The target was a DUF6916 domain-containing protein from Sphingomonadales.

Target sequence: MSDLTVDDFAVGEDYSVGAAEGLVLHLDLVQPLPQAVREGGGFRLEFVGPTAPVLPQAIYALSRDGEQRDIFLVPVARDARGVRYEAIFN

Starting nanobody, numbered sequentially rather than by an antibody scheme: EVQLVESGGGLVQPGGSLRLSCAASGFTSPIYWMAWFRQAPGKEREFVAESFGGGNINYGASVVGRFTMSRDDSKNTVYLQMNSLRAEDTAVYYCAAMGAGFSPDDQDYWGQGTLVTVSS

A model of the two together, with the target as the first chain:
Amino acid sequence: MSDLTVDDFAVGEDYSVGAAEGLVLHLDLVQPLPQAVREGGGFRLEFVGPTAPVLPQAIYALSRDGEQRDIFLVPVARDARGVRYEAIFN
Amino acid sequence: EVQLVESGGGLVQPGGSLRLSCAASGFTSPIYWMAWFRQAPGKEREFVAESFGGGNINYGASVVGRFTMSRDDSKNTVYLQMNSLRAEDTAVYYCAAMGAGFSPDDQDYWGQGTLVTVSS
Repeated sequence: MSDLTVDDFAVGEDYSVGAAEGLVLHLDLVQPLPQAVREGGGFRLEFVGPTAPVLPQAIYALSRDGEQRDIFLVPVARDARGVRYEAIFN
Repeated sequence: EVQLVESGGGLVQPGGSLRLSCAASGFTSPIYWMAWFRQAPGKEREFVAESFGGGNINYGASVVGRFTMSRDDSKNTVYLQMNSLRAEDTAVYYCAAMGAGFSPDDQDYWGQGTLVTVSS
């Protein structure tokens, strides 16, 4: 089992970005996508990071509690509260 | 040095159109985030549109459906096509840009602004 499921994530969790010392992303949305074709159901995550840097669209190693996960992040908004990144598992 | 220069502002009637340009120079790394903001007299700066290097574009609620942002990376230029203009769109329009994270230019840069007046 190498695949992530919606149950691997909870709103309020903070993740460190492995390539960026001190950069923390906050998970503030976990959205099931029950009509996605992914086995076990799809899901969508939104993370919020600082207003700078703006992480380019890429795969990032996100770490929490000693576990690391490679997640494809896409920046979708930037405002005074931070940069919002989307990850979609479909 | 990094410079952003807006152009294309002017006087236009309600329902009209204008196209703004923002030419960027002096970046030593690719520009990743570009945005348009505006500020009407006596009001706070308002978000208008933003573009990320991956092709994502986001618009402020007051302009969605009327304004279209585009970019020409070969010229380091971003555009704002403003259609169906209203008096409420009267403002100084500012361009902002930032290089990709972990680059020398990963900080905010701002232009000096270009005035758009929508009046009958």

Every structure and binding outcome described here was predicted by a model rather than measured.

## Variant 1: G101S and D108P

Swapping G101S and D108P into the starting nanobody, the first parent, greatly reduced predicted binding. In the parent's CDR3, Gly101 made a backbone-to-backbone hydrogen bond with the target's Val54, and Asp108 formed a salt bridge with the target's Arg78. Proline lacks that charge, and both swaps restrict the backbone. The variant could not be placed reliably on the target, so either may have been responsible.

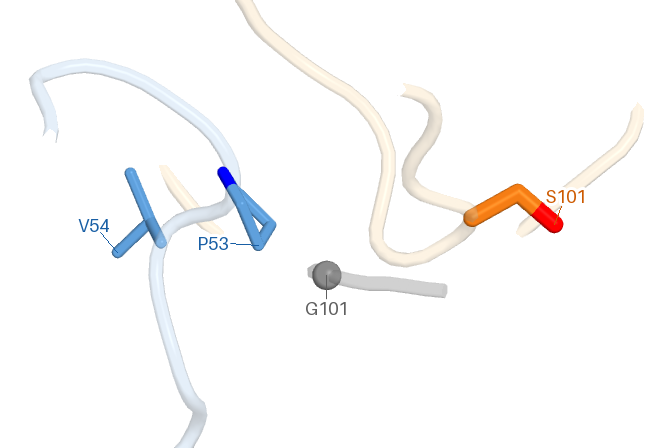
G101S laid onto the parent's pose near target Pro53 and Val54, with the old side chain gray, the new one orange and target residues blue. Here and below, any dashes link polar atoms that lie close in one sampled model; only those that persist from model to model count as bonds in the text.

## Variant 2: Y32H and E50K

Y32H with E50K was predicted to be very damaging. The binder's Tyr32, in CDR1, had rested against target Val54, Pro56 and Pro75 and hydrogen-bonded to the Gln57 backbone. Its Glu50, in CDR2, had touched target Ala77 and bonded to the Arg78 backbone. No dependable pose emerged, perhaps because lysine reversed the charge beside that arginine.

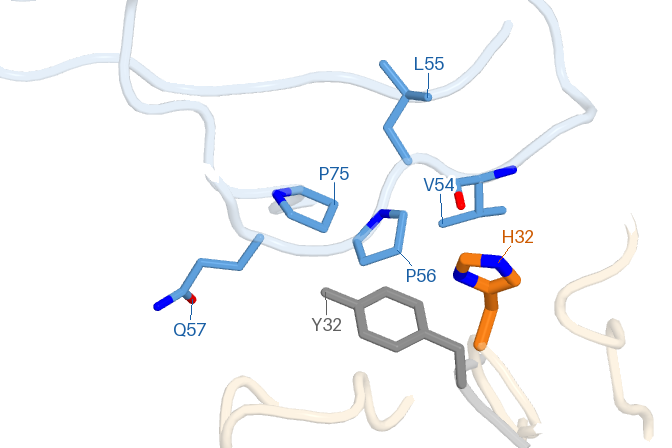
Y32H overlaid on the parent's pose, with target Val54, Pro56, Gln57 and Pro75.

## Variant 3: Q107F and D108A

The variant carrying Q107F and D108A ranked far worse, and its position on the target was uncertain. The binder's Gln107 had made no consistent contact, whereas alanine at 108 removed the charge that paired with target Arg78. That loss is the likelier explanation, although the swaps were not separated.

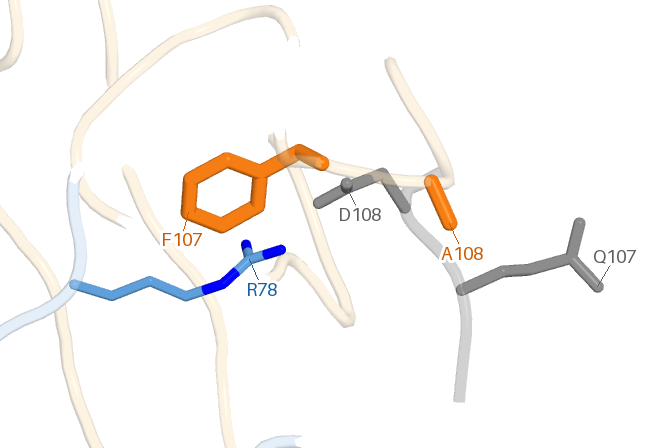
D108A and Q107F superimposed on the parent's pose, beside target Arg78.

## Variant 4: F52T, G101R and F102L

Together, F52T, G101R and F102L were expected to reduce affinity sharply. The binder's Phe52 in CDR2 had covered target Val54, Pro75, Val76 and Ala77, while Phe102 in CDR3 lay against target Ala20 and Leu55. Both hydrophobic side chains shrank, and a long, charged one replaced the hydrogen-bonding glycine. Without a trustworthy pose, the effects could not be untangled.

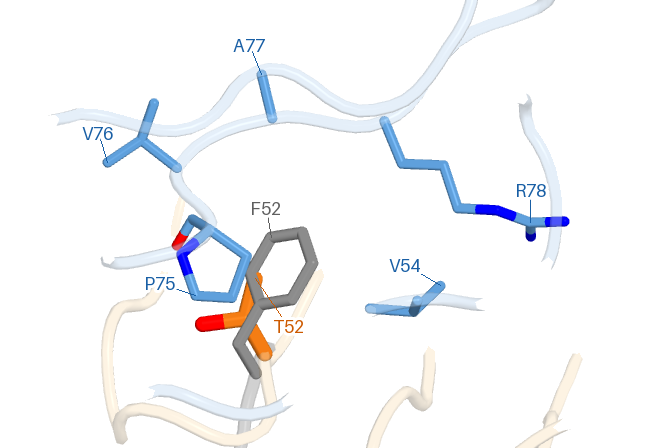
F52T laid onto the parent's pose, with target Val54 and Pro75 through Arg78.

## Variant 5: Y32R, N58E and F102W

With Y32R, N58E and F102W, predicted binding fell steeply and no clear pose was found. The binder's Asn58 in CDR2 had only grazed target Val76 and Ala77. Arginine at 32 brought charge to a valine and proline surface, and tryptophan at 102 may have been too bulky beside target Ala20 and Leu55.

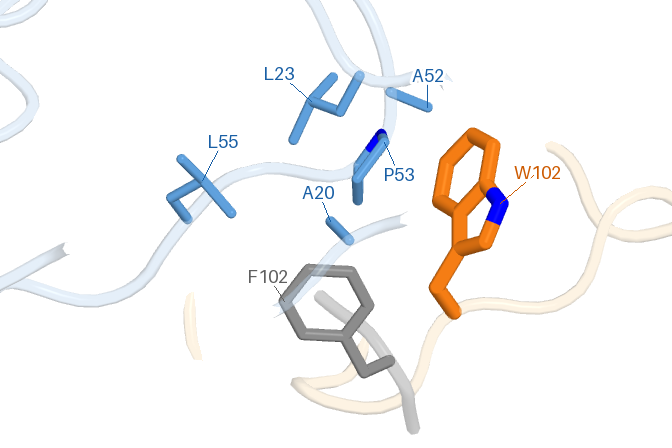
F102W overlaid on the parent's pose, with target Ala20, Leu23, Pro53 and Leu55.

## Variant 6: G54S and D108W

The pair G54S and D108W ranked far below the parent, with no convincing placement. The binder's Gly54 in CDR2 had just brushed target Gln57. Tryptophan at 108 could in principle stack against target Arg78, but it offers no opposite charge, which again suggested that the salt bridge mattered.

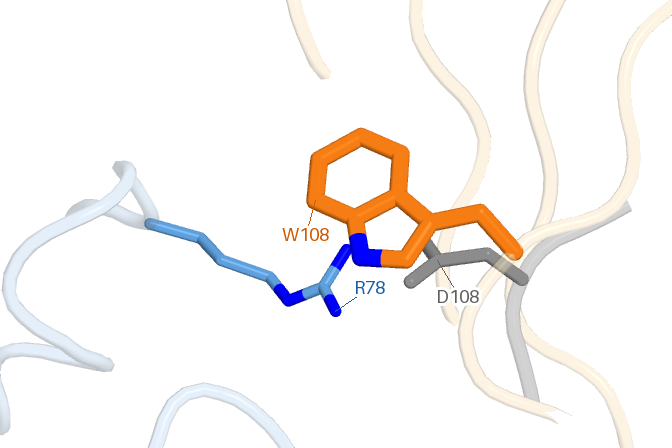
D108W superimposed on the parent's pose, next to target Arg78.

## Variant 7: F52M and F102I

F52M and F102I were predicted to be highly damaging in combination. Both kept the binder hydrophobic, but removed the rings that had met the target around Val54 and Leu55. The model could not settle on a pose, so greasiness alone appeared insufficient at one or both positions.

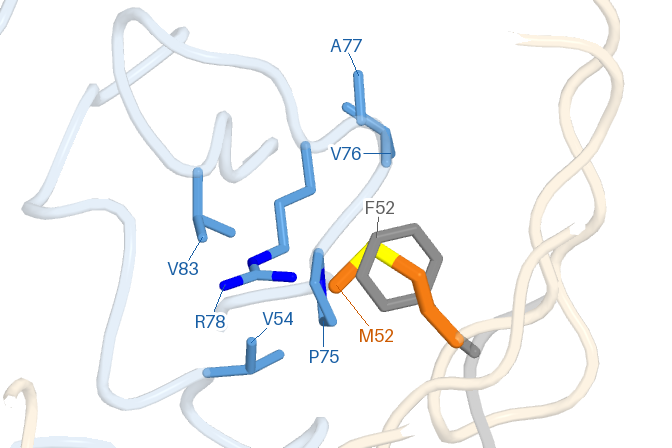
F52M laid onto the parent's pose, with target Val54, Pro75 through Arg78, and Val83.

## Variant 8: Y32I, M98T and A100M

The swaps Y32I, M98T and A100M improved predicted binding. The binder's Ile32 stayed against target Val54 and Pro56, giving up the tyrosine's contact with Pro75 and its bond to Gln57. In CDR3, Met98 had lain against target Ala52, Val54 and Arg78, and Thr98 instead hydrogen-bonded to Arg78. Met100 met target Pro56 as alanine had, with a longer nonpolar side chain.

Elsewhere, the binder's Phe52 reached target Arg78 and its Asp106 settled against target Pro53, while its Asn56 lost a hydrogen bond to the target's Pro75 backbone. Nonpolar groups by the proline and a hydroxyl by the arginine plausibly made a better match, but no single swap can take the credit. This variant became the parent.

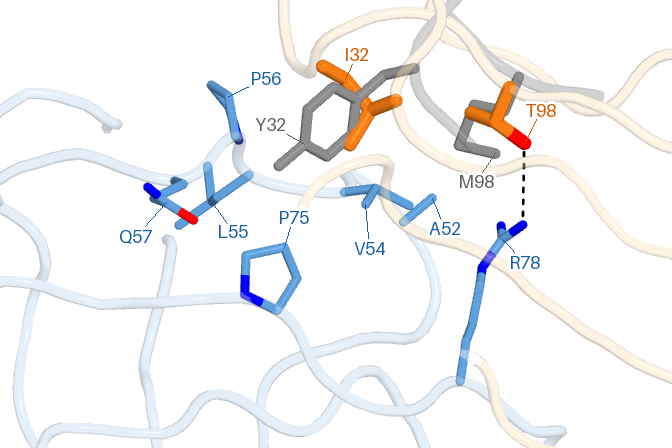
Y32I and M98T, with target Ala52, Val54, Pro56, Gln57, Pro75 and Arg78.

## Variant 9: F102L and D106Y

Adding F102L and D106Y to the new parent reduced predicted binding. The binder's Phe102 had spanned target Ala20, Leu23, Pro53 and Leu55, but leucine reached only Leu55. Tyr106 kept the aspartate's contact with target Pro53. The binder's Gly101 also lost its bond to target Val54, suggesting that the ring at 102 might help seat the loop.

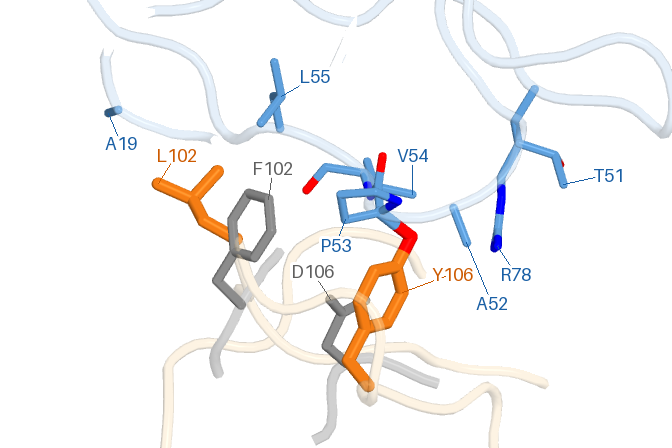
F102L and D106Y, with target Ala19, Pro53, Val54 and Leu55.

## Variant 10: D106E and D108Y

D106E with D108Y was expected to reduce affinity greatly. The binder's Glu106 left target Pro53, while Tyr108, lacking the salt bridge to Arg78, lay against Pro53 and Val54 and bonded to the Val54 backbone. The pose shifted: the binder's Trp33 in CDR1 moved from target Arg78 to Val54, and its Ile32 traded target Val54 and Pro56 for Gln57 and Pro75. The new contacts apparently could not replace the hold on the arginine.

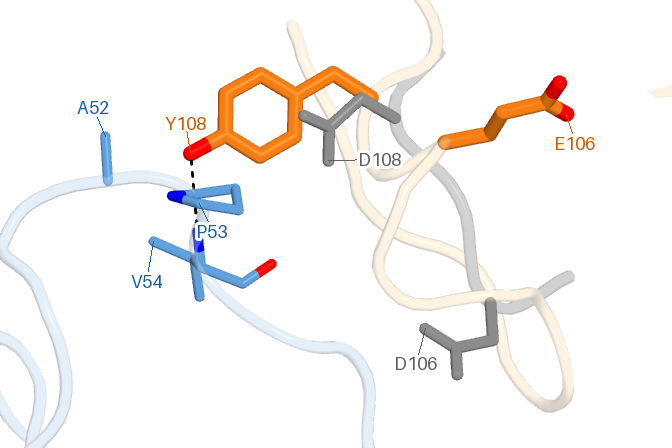
D108Y and D106E, with the parent laid onto the new pose beside target Ala52, Pro53 and Val54.

## Variant 11: N58H, F102Y and D106F

The combination of N58H, F102Y and D106F ranked far worse. The binder's His58 preserved the asparagine's hydrogen bond to the target's Val76 backbone and also leaned on that residue, and Phe106 touched target Ala52 as well as Pro53. Tyr102, however, made no lasting contact. Its hydroxyl may have been unwelcome in the nonpolar patch that phenylalanine had occupied.

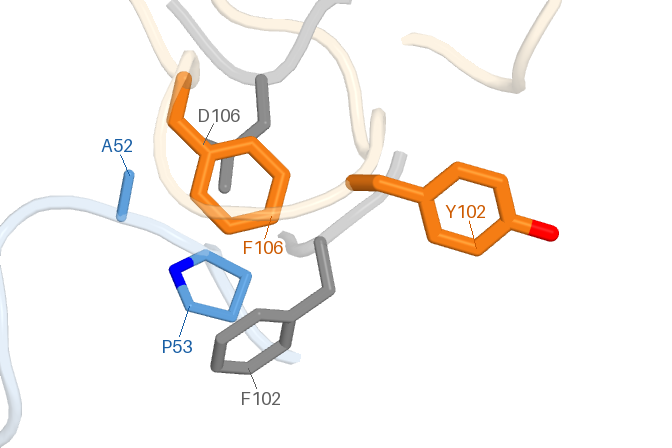
F102Y and D106F, with the parent laid onto the new pose near target Ala52 and Pro53.

## Variant 12: I32F, N56V and T98W

I32F, N56V and T98W lowered predicted binding substantially. The binder's Phe32 added target Leu55 and Pro75 to the isoleucine's contacts, and its Val56 sat against target Val76, which asparagine had only skimmed. Trp98 exchanged the bond to target Arg78 for contact with Ala52, Pro53 and Val54. The extra bulk may have displaced CDR3, since the binder's Gly101 lost its backbone bond and Asp106 left target Pro53.

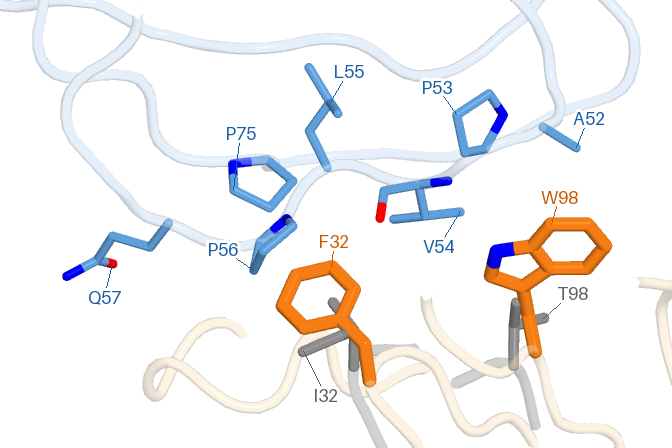
I32F and T98W, with target Ala52 through Gln57, and Pro75.

## Variant 13: F52W, T98R and D106E

F52W, T98R and D106E were predicted to be severely damaging, and no reliable complex was obtained. Tryptophan enlarged the binder's ring against target Val54 and Pro75 through Arg78, and glutamate lengthened the side chain by target Pro53. Arginine at 98 replaced a hydrogen-bond partner of target Arg78 with a like charge, so crowding and repulsion were both plausible.

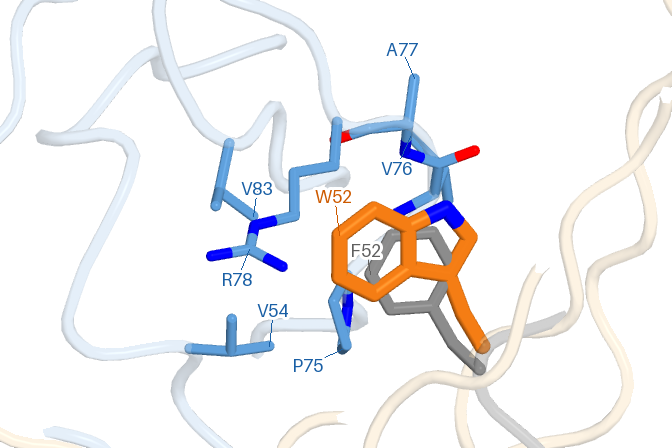
F52W overlaid on the parent's pose, with target Val54, Pro75 through Arg78, and Val83.

## Variant 14: I32L, E50W and N56I

The variant with I32L, E50W and N56I ranked far behind the parent and had no well-defined pose. Leucine was a modest change by target Val54 and Pro56, and the binder's Asn56 had contributed little contact. Tryptophan at 50 seems the likeliest cause, since it added bulk by target Ala77 and removed the carboxylate beside the Arg78 backbone.

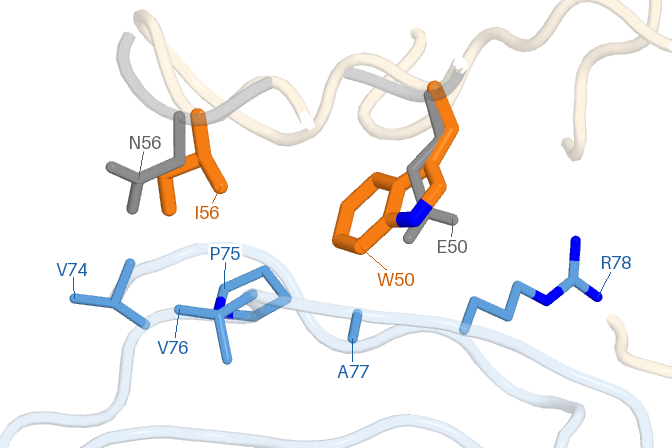
E50W and N56I superimposed on the parent's pose, with target Val74 through Arg78.

## Variant 15: T98M, M100A and F102Y

With T98M, M100A and F102Y, predicted binding was reduced. The first two swaps restored starting residues: the binder's Met98 again lay against target Ala52, Val54 and Arg78 in place of the threonine's hydrogen bond, but Ala100 fell out of contact with Pro56. Tyr102 retained only target Pro53, and the Gly101 backbone bond disappeared. As in variant 11, tyrosine seemed a poor stand-in for phenylalanine.

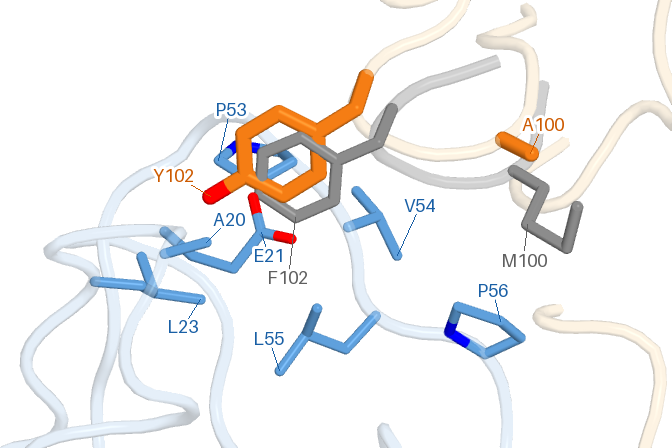
F102Y and M100A, with target Ala20, Leu23 and Pro53 through Pro56.

## Variant 16: F52I and T98D

F52I with T98D was expected to weaken affinity markedly. The binder's Ile52 kept the phenylalanine's contacts except for target Arg78, and its Asn56 regained the bond to the target's Pro75 backbone. Asp98 might have paired with target Arg78, but it lay against nonpolar Val54, a costly place for a charge. The binder's Met100, Gly101 and Asp106 also lost their respective interactions with target Pro56, Val54 and Pro53.

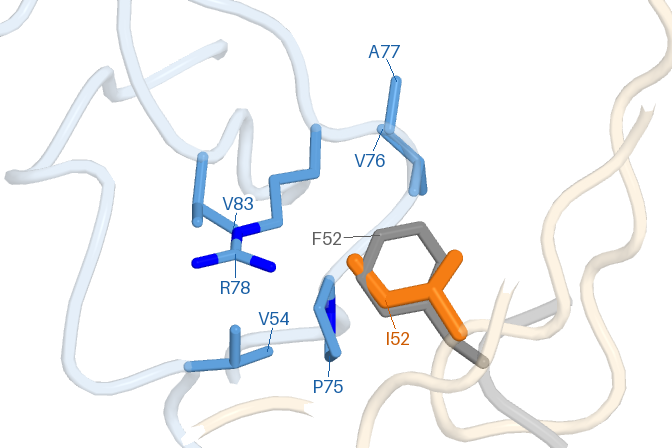
F52I, with target Val54, Pro75 through Arg78, and Val83.

## Variant 17: F52I and N56R

F52I with N56R was predicted to be advantageous. The binder's Ile52 again covered target Val54, Pro75, Val76 and Ala77 while releasing Arg78. Its Arg56 lay against target Val76, perhaps using its long hydrocarbon stem to reach where asparagine scarcely had. Since F52I appeared in both variants, T98D probably caused the decline in variant 16, although N56R might have compensated here. Both swaps were carried forward into a new parent.

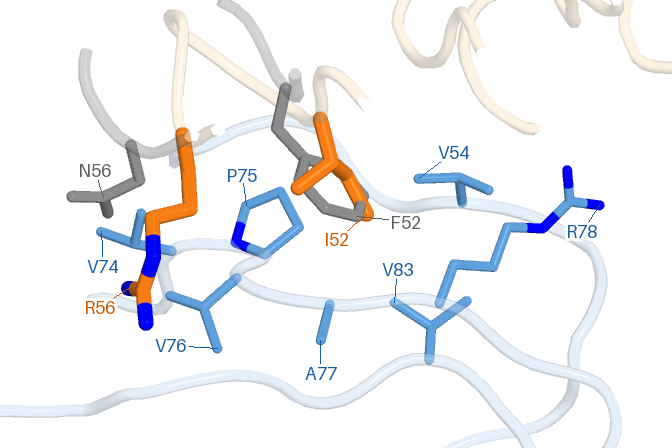
F52I and N56R, with target Val54, Val74 through Arg78, and Val83.

## Variant 18: I32A, W33R and G101A

The swaps I32A, W33R and G101A ranked far worse, leaving the placement uncertain. Alanine at 32 offered less surface to target Val54 and Pro56, and arginine at 33 put a like charge where tryptophan had rested on target Arg78. Alanine at 101 added a methyl group at the backbone bond to target Val54. Any of these could have contributed.

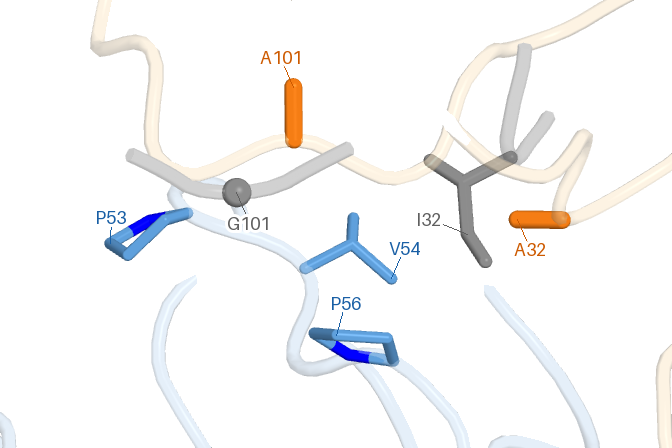
I32A and G101A laid onto the parent's pose, with target Pro53, Val54 and Pro56.

## The final design

Variant 17 was the best overall, carrying Y32I, F52I, N56R, M98T and A100M. It ranked far better than the starting nanobody, and its interface was predicted with confidence.

Final sequence: EVQLVESGGGLVQPGGSLRLSCAASGFTSPIIWMAWFRQAPGKEREFVAESIGGGRINYGASVVGRFTMSRDDSKNTVYLQMNSLRAEDTAVYYCAATGMGFSPDDQDYWGQGTLVTVSS

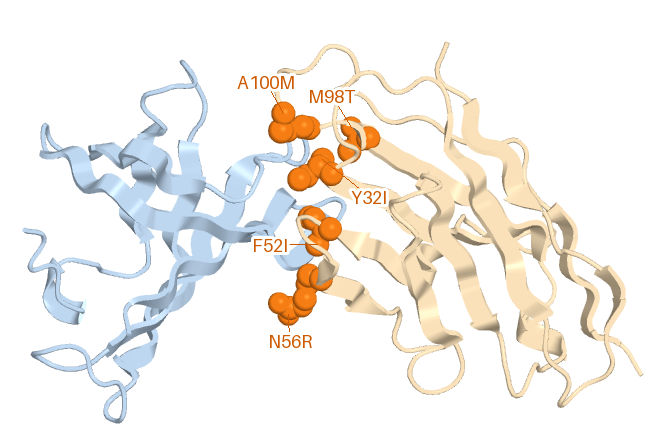
The final complex, with the target pale blue, the binder pale orange and side chains that differ from the start as orange spheres.

## What this target wants

The predictions favored nonpolar cover for the target's Pro53 to Pro56 loop. The binder's Ile32 and Met100 supplied it at Pro56, and its Phe102 at Pro53, Leu55 and nearby Ala20. Gly101 bonded to the target's Val54 backbone, and Asp106 rested on Pro53. Every variant that replaced Gly101, Phe102 or Asp106 ranked worse, though always alongside other swaps.

Along the target's Pro75 to Arg78 strand, the favored binder had a branched hydrophobic Ile52, a long Arg56 against Val76, and Asn58 and Glu50 hydrogen-bonding to the backbone. Target Arg78 was best served by the aromatic Trp33 and the acidic Asp108. A small, neutral threonine was favored at binder position 98, although its bond to Arg78 was not among the final contacts.

The predictions argued against removing the charge at binder position 108, adding positive charge at 33, 50 or 98, and putting aspartate or tryptophan at 98. They also discouraged gaining contacts at the expense of existing hydrogen bonds in CDR3, since larger aromatic side chains often touched more of the target in variants that ranked worse.